How does a binder grip a surface that mixes charged side chains with oily and aromatic ones? This site on peptidase inhibitor I78 from Erythrobacteraceae poses that problem: covering nonpolar groups is generally favorable, but polar groups stripped of water need new partners. The binder is a nanobody, with binding loops CDR1, CDR2 and CDR3.

Target sequence: MRIPILTSLALPLAACAGNAEPAETPADRMRQLTGGMCDADAVQNYLGRQANDEIGEEIVEKSGATILRWGPPYSNWTMDYRSNRVNVRYDAAMTITEITCG

Starting nanobody: QVQLVESGGGLVQAGGSLRLSCAASGRTDDINAMGWFRQAPGKEREFVAAIGWFGGSTYYADSVKGRFTISRDNAKNTVYLQMNSLKPEDTAVYYCAASQAVASIRSPDTVDYWGQGTQVTVSS

Numbering is sequential along each chain, rather than by an antibody scheme. All structures and binding changes here are computed, not measured. Each candidate makes one substitution in the template, the best nanobody so far, and is compared with it.

## Candidate 1: F54N

Q: F54, in the nanobody's CDR2, nestles among target A51, N52, D53, W70, Y90 and M94, and its backbone hydrogen-bonds to D53. What does F54N do?

A: It is predicted to diminish binding sharply. No reliable pose emerges. A small polar amide is probably a poor replacement for a ring in this largely hydrophobic pocket.

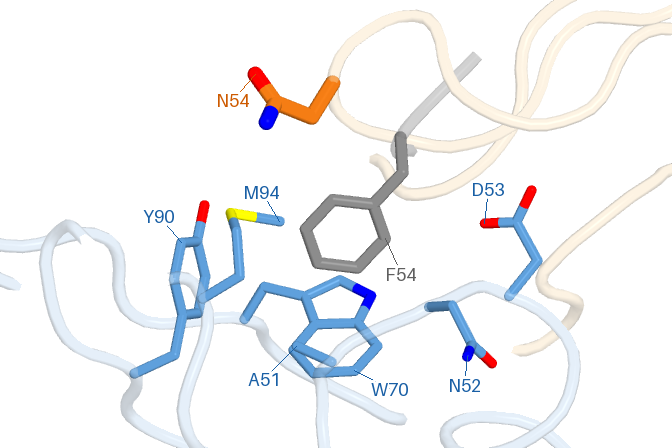
F54N beside target W70, Y90 and M94, with the old side chain gray, the new one orange and target residues blue. In every panel, a dashed line is a polar contact in that particular model; a bond that most other predictions lack is treated as absent in the text.

## Candidate 2: W53G

Q: Nanobody W53 lies against target W70 and hydrogen-bonds to Y90 and, through its backbone, to D53. How does W53G fare?

A: The modelled interaction gets much weaker, and the nanobody cannot be placed with confidence. Glycine presumably sacrifices both the ring's packing and its hydrogen bond, and may loosen the loop.

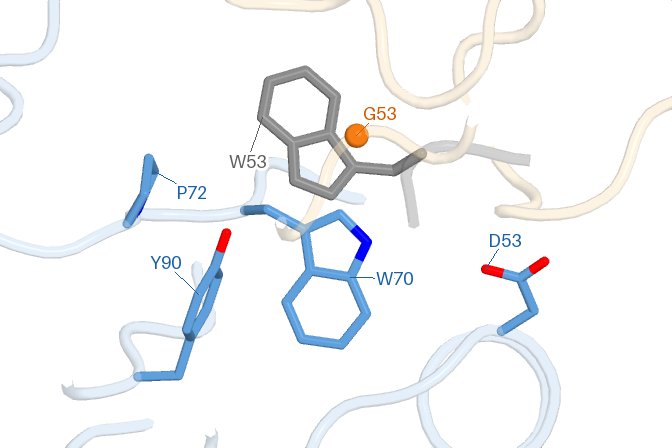
W53G with target D53, W70, P72 and Y90.

## Candidate 3: A101L

Q: A101, in CDR3, only grazes target T66. What follows from A101L?

A: It is predicted to be neutral. Leucine reaches target V60, T66 and I67, but neighboring V102 loses contact with target G56 and L68. Gains and losses may cancel.

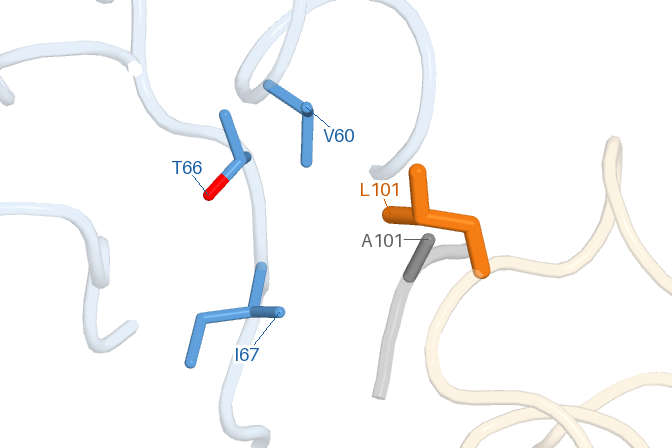
A101L with target V60, T66 and I67.

## Candidate 4: A101T

Q: What if the same alanine, at the edge of target T66, undergoes A101T?

A: This candidate is expected to be a weaker binder. Threonine still only brushes T66, and nanobody V102 again loses target G56 and L68. It seems to pay leucine's price without the added packing.

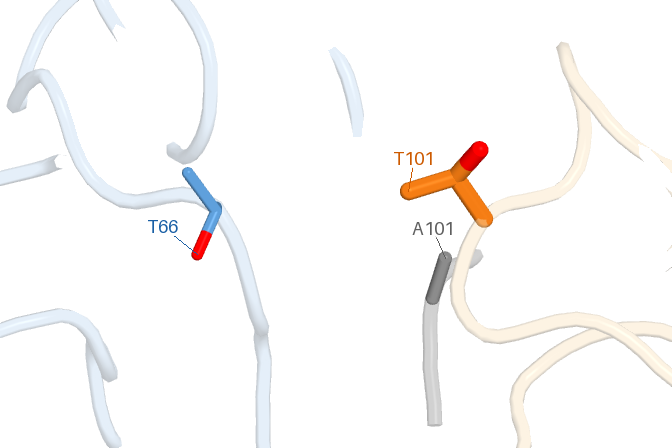
A101T beside target T66.

## Candidate 5: F54I

Q: F54I puts a branched aliphatic group where the ring meets target W70, Y90 and M94. What is the effect?

A: The nanobody is predicted to bind more weakly. Isoleucine touches the same residues, but CDR1's D29 loses its salt bridge to target R69. A different shape in the pocket may shift the whole nanobody.

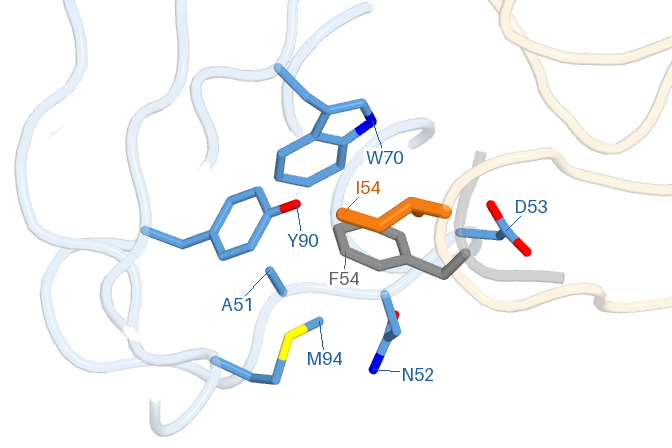
F54I with target W70, Y90 and M94.

## Candidate 6: F54Y

Q: F54Y adds a hydroxyl to the ring lying among target W70, Y90 and M94. How does the pocket respond?

A: The substitution is predicted to be strongly deleterious. With no dependable pose, the reason is a guess: the hydroxyl may find neither room nor a partner.

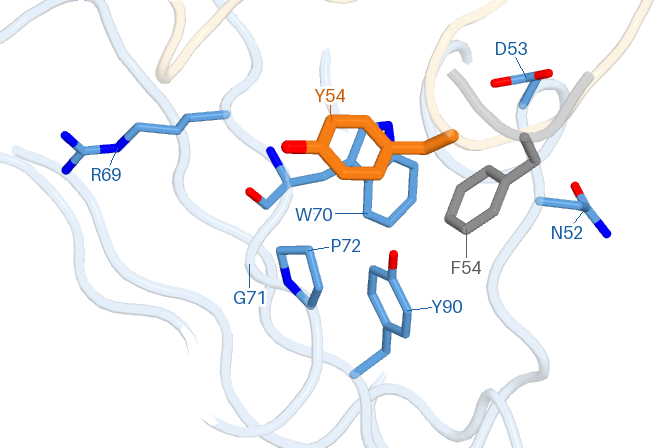
F54Y laid onto the template's pose, with target W70, P72 and Y90.

## Candidate 7: Q100W

Q: Q100, in CDR3, rests against target I67 and makes a backbone-to-backbone hydrogen bond with L68. What does Q100W change?

A: The modelled interaction stays about the same. Tryptophan contacts target I67 and R82, perhaps making up for the backbone bond, which disappears.

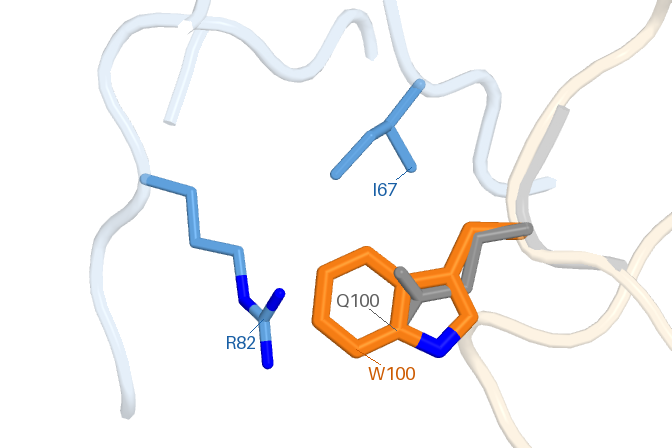
Q100W with target I67 and R82, the old binder laid onto the new pose.

## Candidate 8: D29N

Q: Nanobody D29 forms a salt bridge with target R69 and hydrogen-bonds to T78. What happens when D29N removes the charge?

A: Predicted binding is essentially unchanged. Asparagine gives up those contacts and bonds to the backbone of target N76. The salt bridge looks dispensable, perhaps because water competes for such charges.

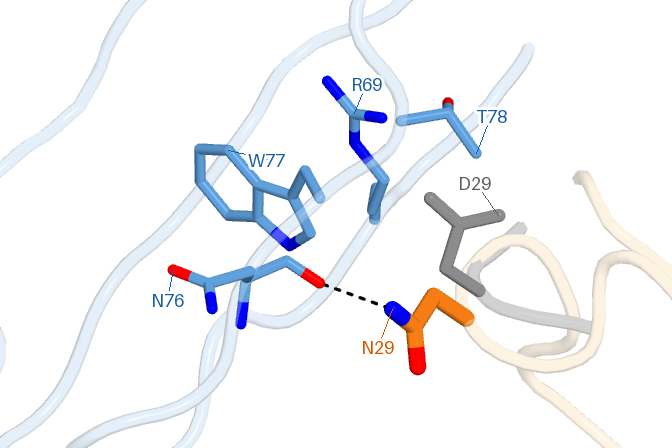
D29N with target R69, N76 and T78.

## Candidate 9: G56S

Q: The nanobody's G56, in CDR2, has only glancing contact with target D53. What comes of G56S?

A: It is predicted to boost binding. Serine hydrogen-bonds to both the side chain and backbone of D53, and the backbones of nanobody G55 and S57 join in. The loop probably now satisfies this acidic residue more fully. The template takes on G56S.

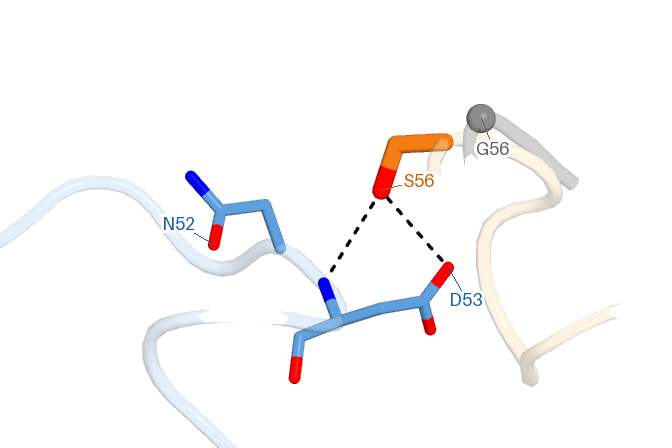
G56S with target N52 and D53.

## Candidate 10: F54L

Q: In the new template, F54 still sits among target W70, Y90 and M94. How does F54L compare?

A: It is expected to be a much weaker binder. Leucine keeps the same neighbors, while nanobody D29 loses some contact with target T78. The contacts alone do not explain so large a drop.

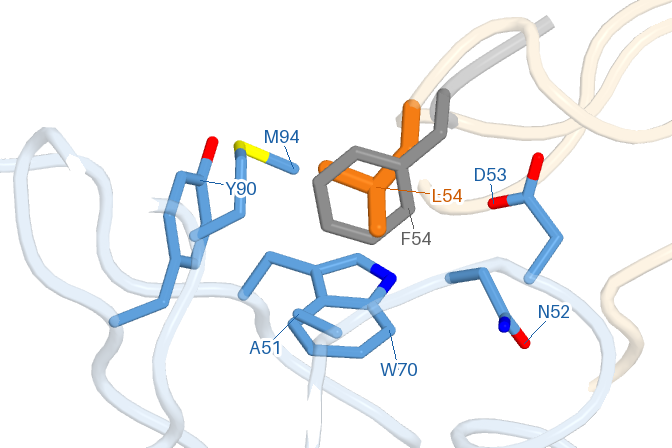
F54L with target W70, Y90 and M94.

## Candidate 11: S57L

Q: Nanobody S57 touches target D53 and hydrogen-bonds to it through the backbone. What does S57L do beside this acid?

A: The candidate is predicted to bind more tightly. Leucine keeps the backbone bond and lies against both D53 and E54 of the target helix, plausibly covering their nonpolar carbons. S57L joins G56S in the template.

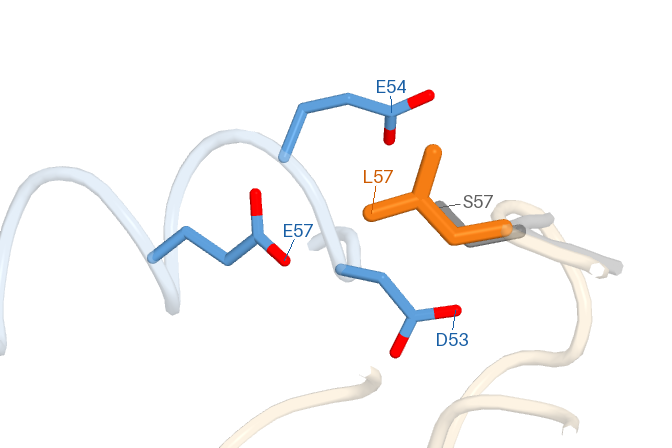
S57L with target D53, E54 and E57.

## Candidate 12: F54V

Q: F54V shrinks the side chain that spans target A51, W70, Y90 and M94. What results?

A: The modelled interaction gets far weaker. Valine no longer reaches A51, Y90 or M94, likely leaving the pocket underfilled. Nanobody D29 also ends up near the like charge of target D80.

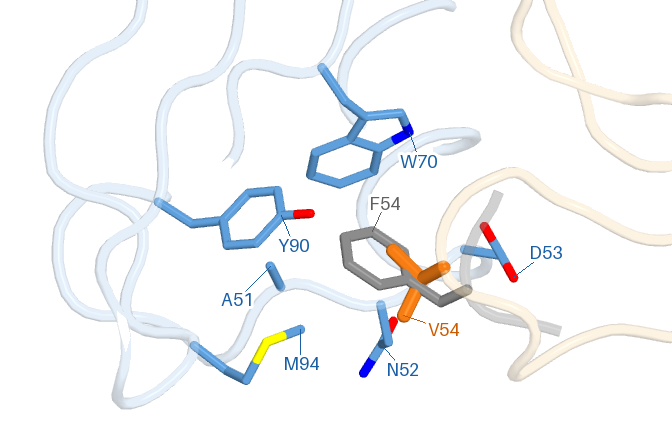
F54V with target A51, W70, Y90 and M94.

## Candidate 13: N32Y

Q: N32, in CDR1, hydrogen-bonds to the backbone of target L68. What is the outcome of N32Y?

A: It is predicted to diminish binding greatly. Tyrosine loses that bond and merely skims target W70, while the salt bridges from nanobody R27 and D29 break. The bulky ring may push CDR1 out of place.

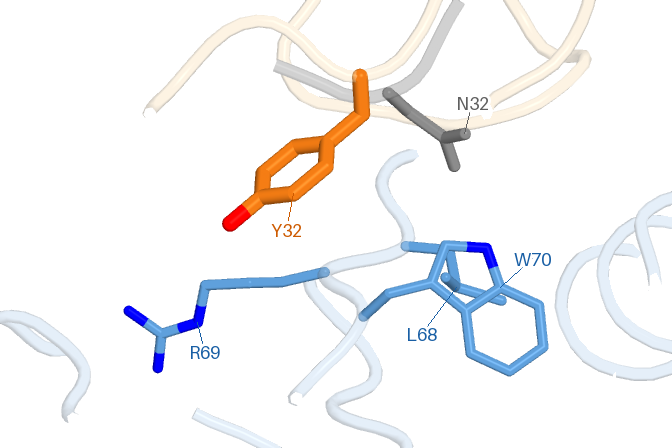
N32Y with target L68, R69 and W70.

## Candidate 14: G52T

Q: Nanobody G52 makes only faint contact with target D53. How does G52T play out?

A: It is predicted to be deleterious. Threonine hydrogen-bonds to D53, but nanobody S56 loses a bond to that residue and L57 lets go of it. The added side chain seems to disrupt a better arrangement.

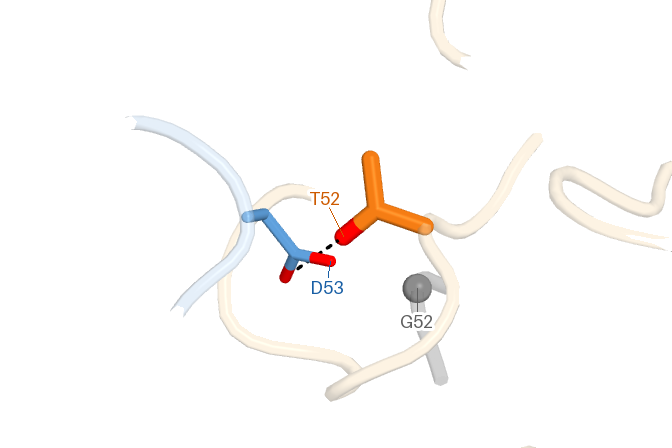
G52T beside target D53.

## Candidate 15: D29E

Q: D29E lengthens the nanobody acid that pairs with target R69 and bonds to T78. What is the effect?

A: It is predicted to be neutral. Glutamate rests against target R69 and W77 without the salt bridge or hydrogen bonds, again suggesting that these contribute little.

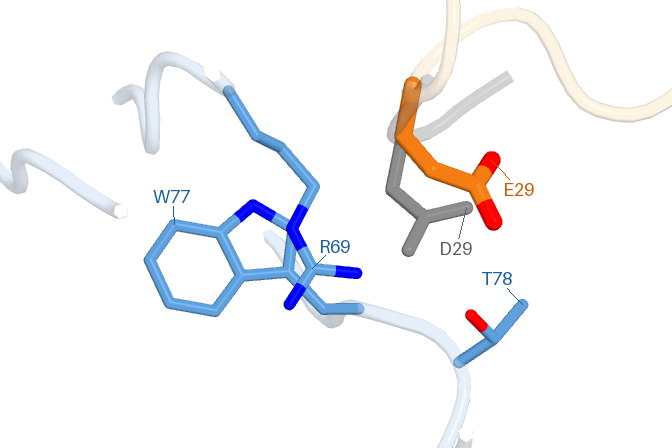
D29E with target R69, W77 and T78.

## Candidate 16: F54L

Q: With S57L now in the template, what does F54L do to the residue set among target W70, Y90 and M94?

A: The nanobody is predicted to bind more weakly, though the drop is smaller than before. Leucine no longer packs against target D53, and nanobody W53 loses its bond to target Y90. Leucine probably cannot reproduce the flat ring's fit.

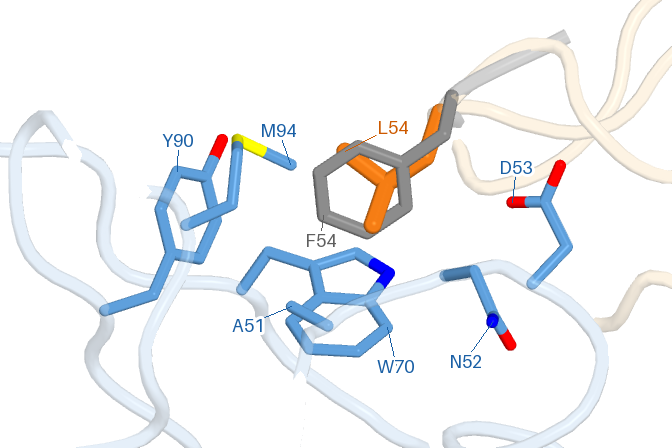
F54L with target D53, W70, Y90 and M94.

## Candidate 17: V102L

Q: V102, in CDR3, touches target G56, E57 and L68. Where does V102L lead?

A: The modelled interaction gets stronger. Of those residues, leucine keeps only E57, and nanobody D30 loses its salt bridge to target R85. However, nanobody Q100 bonds to target R82, A101 meets I67 and D29 meets W77. The gain may come from the loops resettling rather than from leucine's own contacts. V102L enters the template.

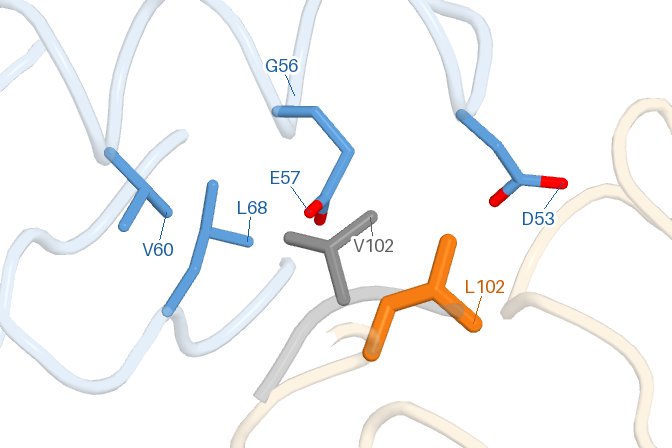
V102L with target G56, E57, V60 and L68.

## Candidate 18: G52Y

Q: G52Y places a ring where the nanobody's glycine just brushes target D53. How does it fare?

A: This is expected to be a far weaker binder. Tyrosine lies against D53, but nanobody Q100 loses its backbone bond to target L68 and A101 leaves I67. As with threonine, added bulk here appears to displace other contacts.

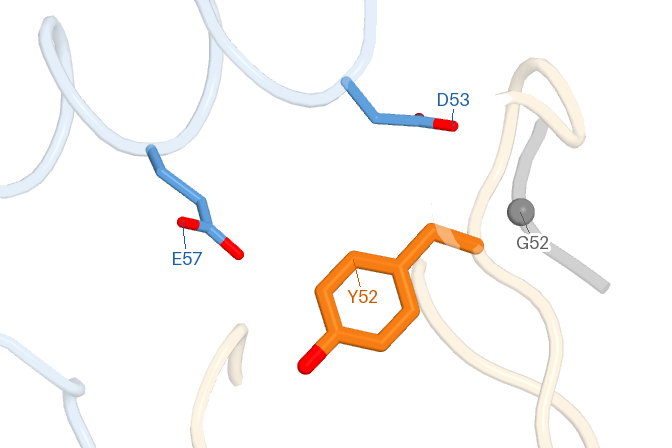
G52Y with target D53 and E57.

## The resulting nanobody

The best design carries G56S, S57L and V102L. It is predicted to bind much more tightly than the starting nanobody, with a confidently modelled interface.

Final sequence: QVQLVESGGGLVQAGGSLRLSCAASGRTDDINAMGWFRQAPGKEREFVAAIGWFGSLTYYADSVKGRFTISRDNAKNTVYLQMNSLKPEDTAVYYCAASQALASIRSPDTVDYWGQGTQVTVSS

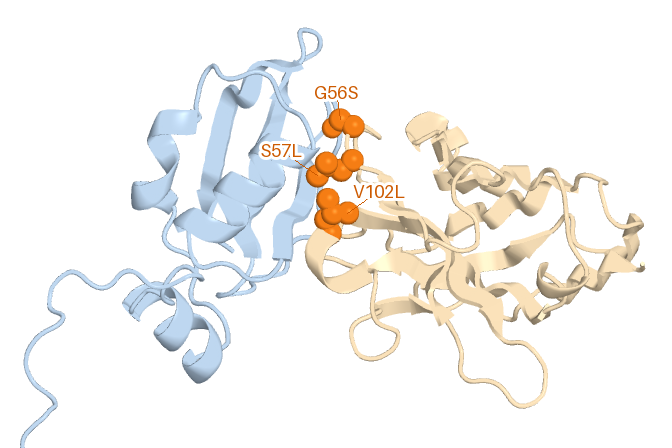
The whole final complex, with the target pale blue, the binder pale orange and side chains that differ from the start as orange spheres.

## What this target wants

The predictions favor a CDR2 anchored by two aromatic residues: phenylalanine at 54, in the pocket of target W70, Y90 and M94, and tryptophan at 53, against W70 and bonded to Y90. Every replacement tried at these positions lowers predicted binding, even hydrophobic ones that keep the same neighbors.

Around target D53, they favor backbone hydrogen bonds from the loop, a small hydroxyl side chain at nanobody position 56 and leucine at 57 against the helix. Position 52 is best left as glycine. In CDR3, leucine is preferred to valine at 102, while 100 tolerates tryptophan and 101 tolerates leucine.

In CDR1, asparagine at 32, bonded to the target's L68 backbone, appears to matter more than the charge at 29. The predictions argue against bulk at nanobody positions 32 and 52, threonine at 101, and any new contact that costs the neighboring residues theirs.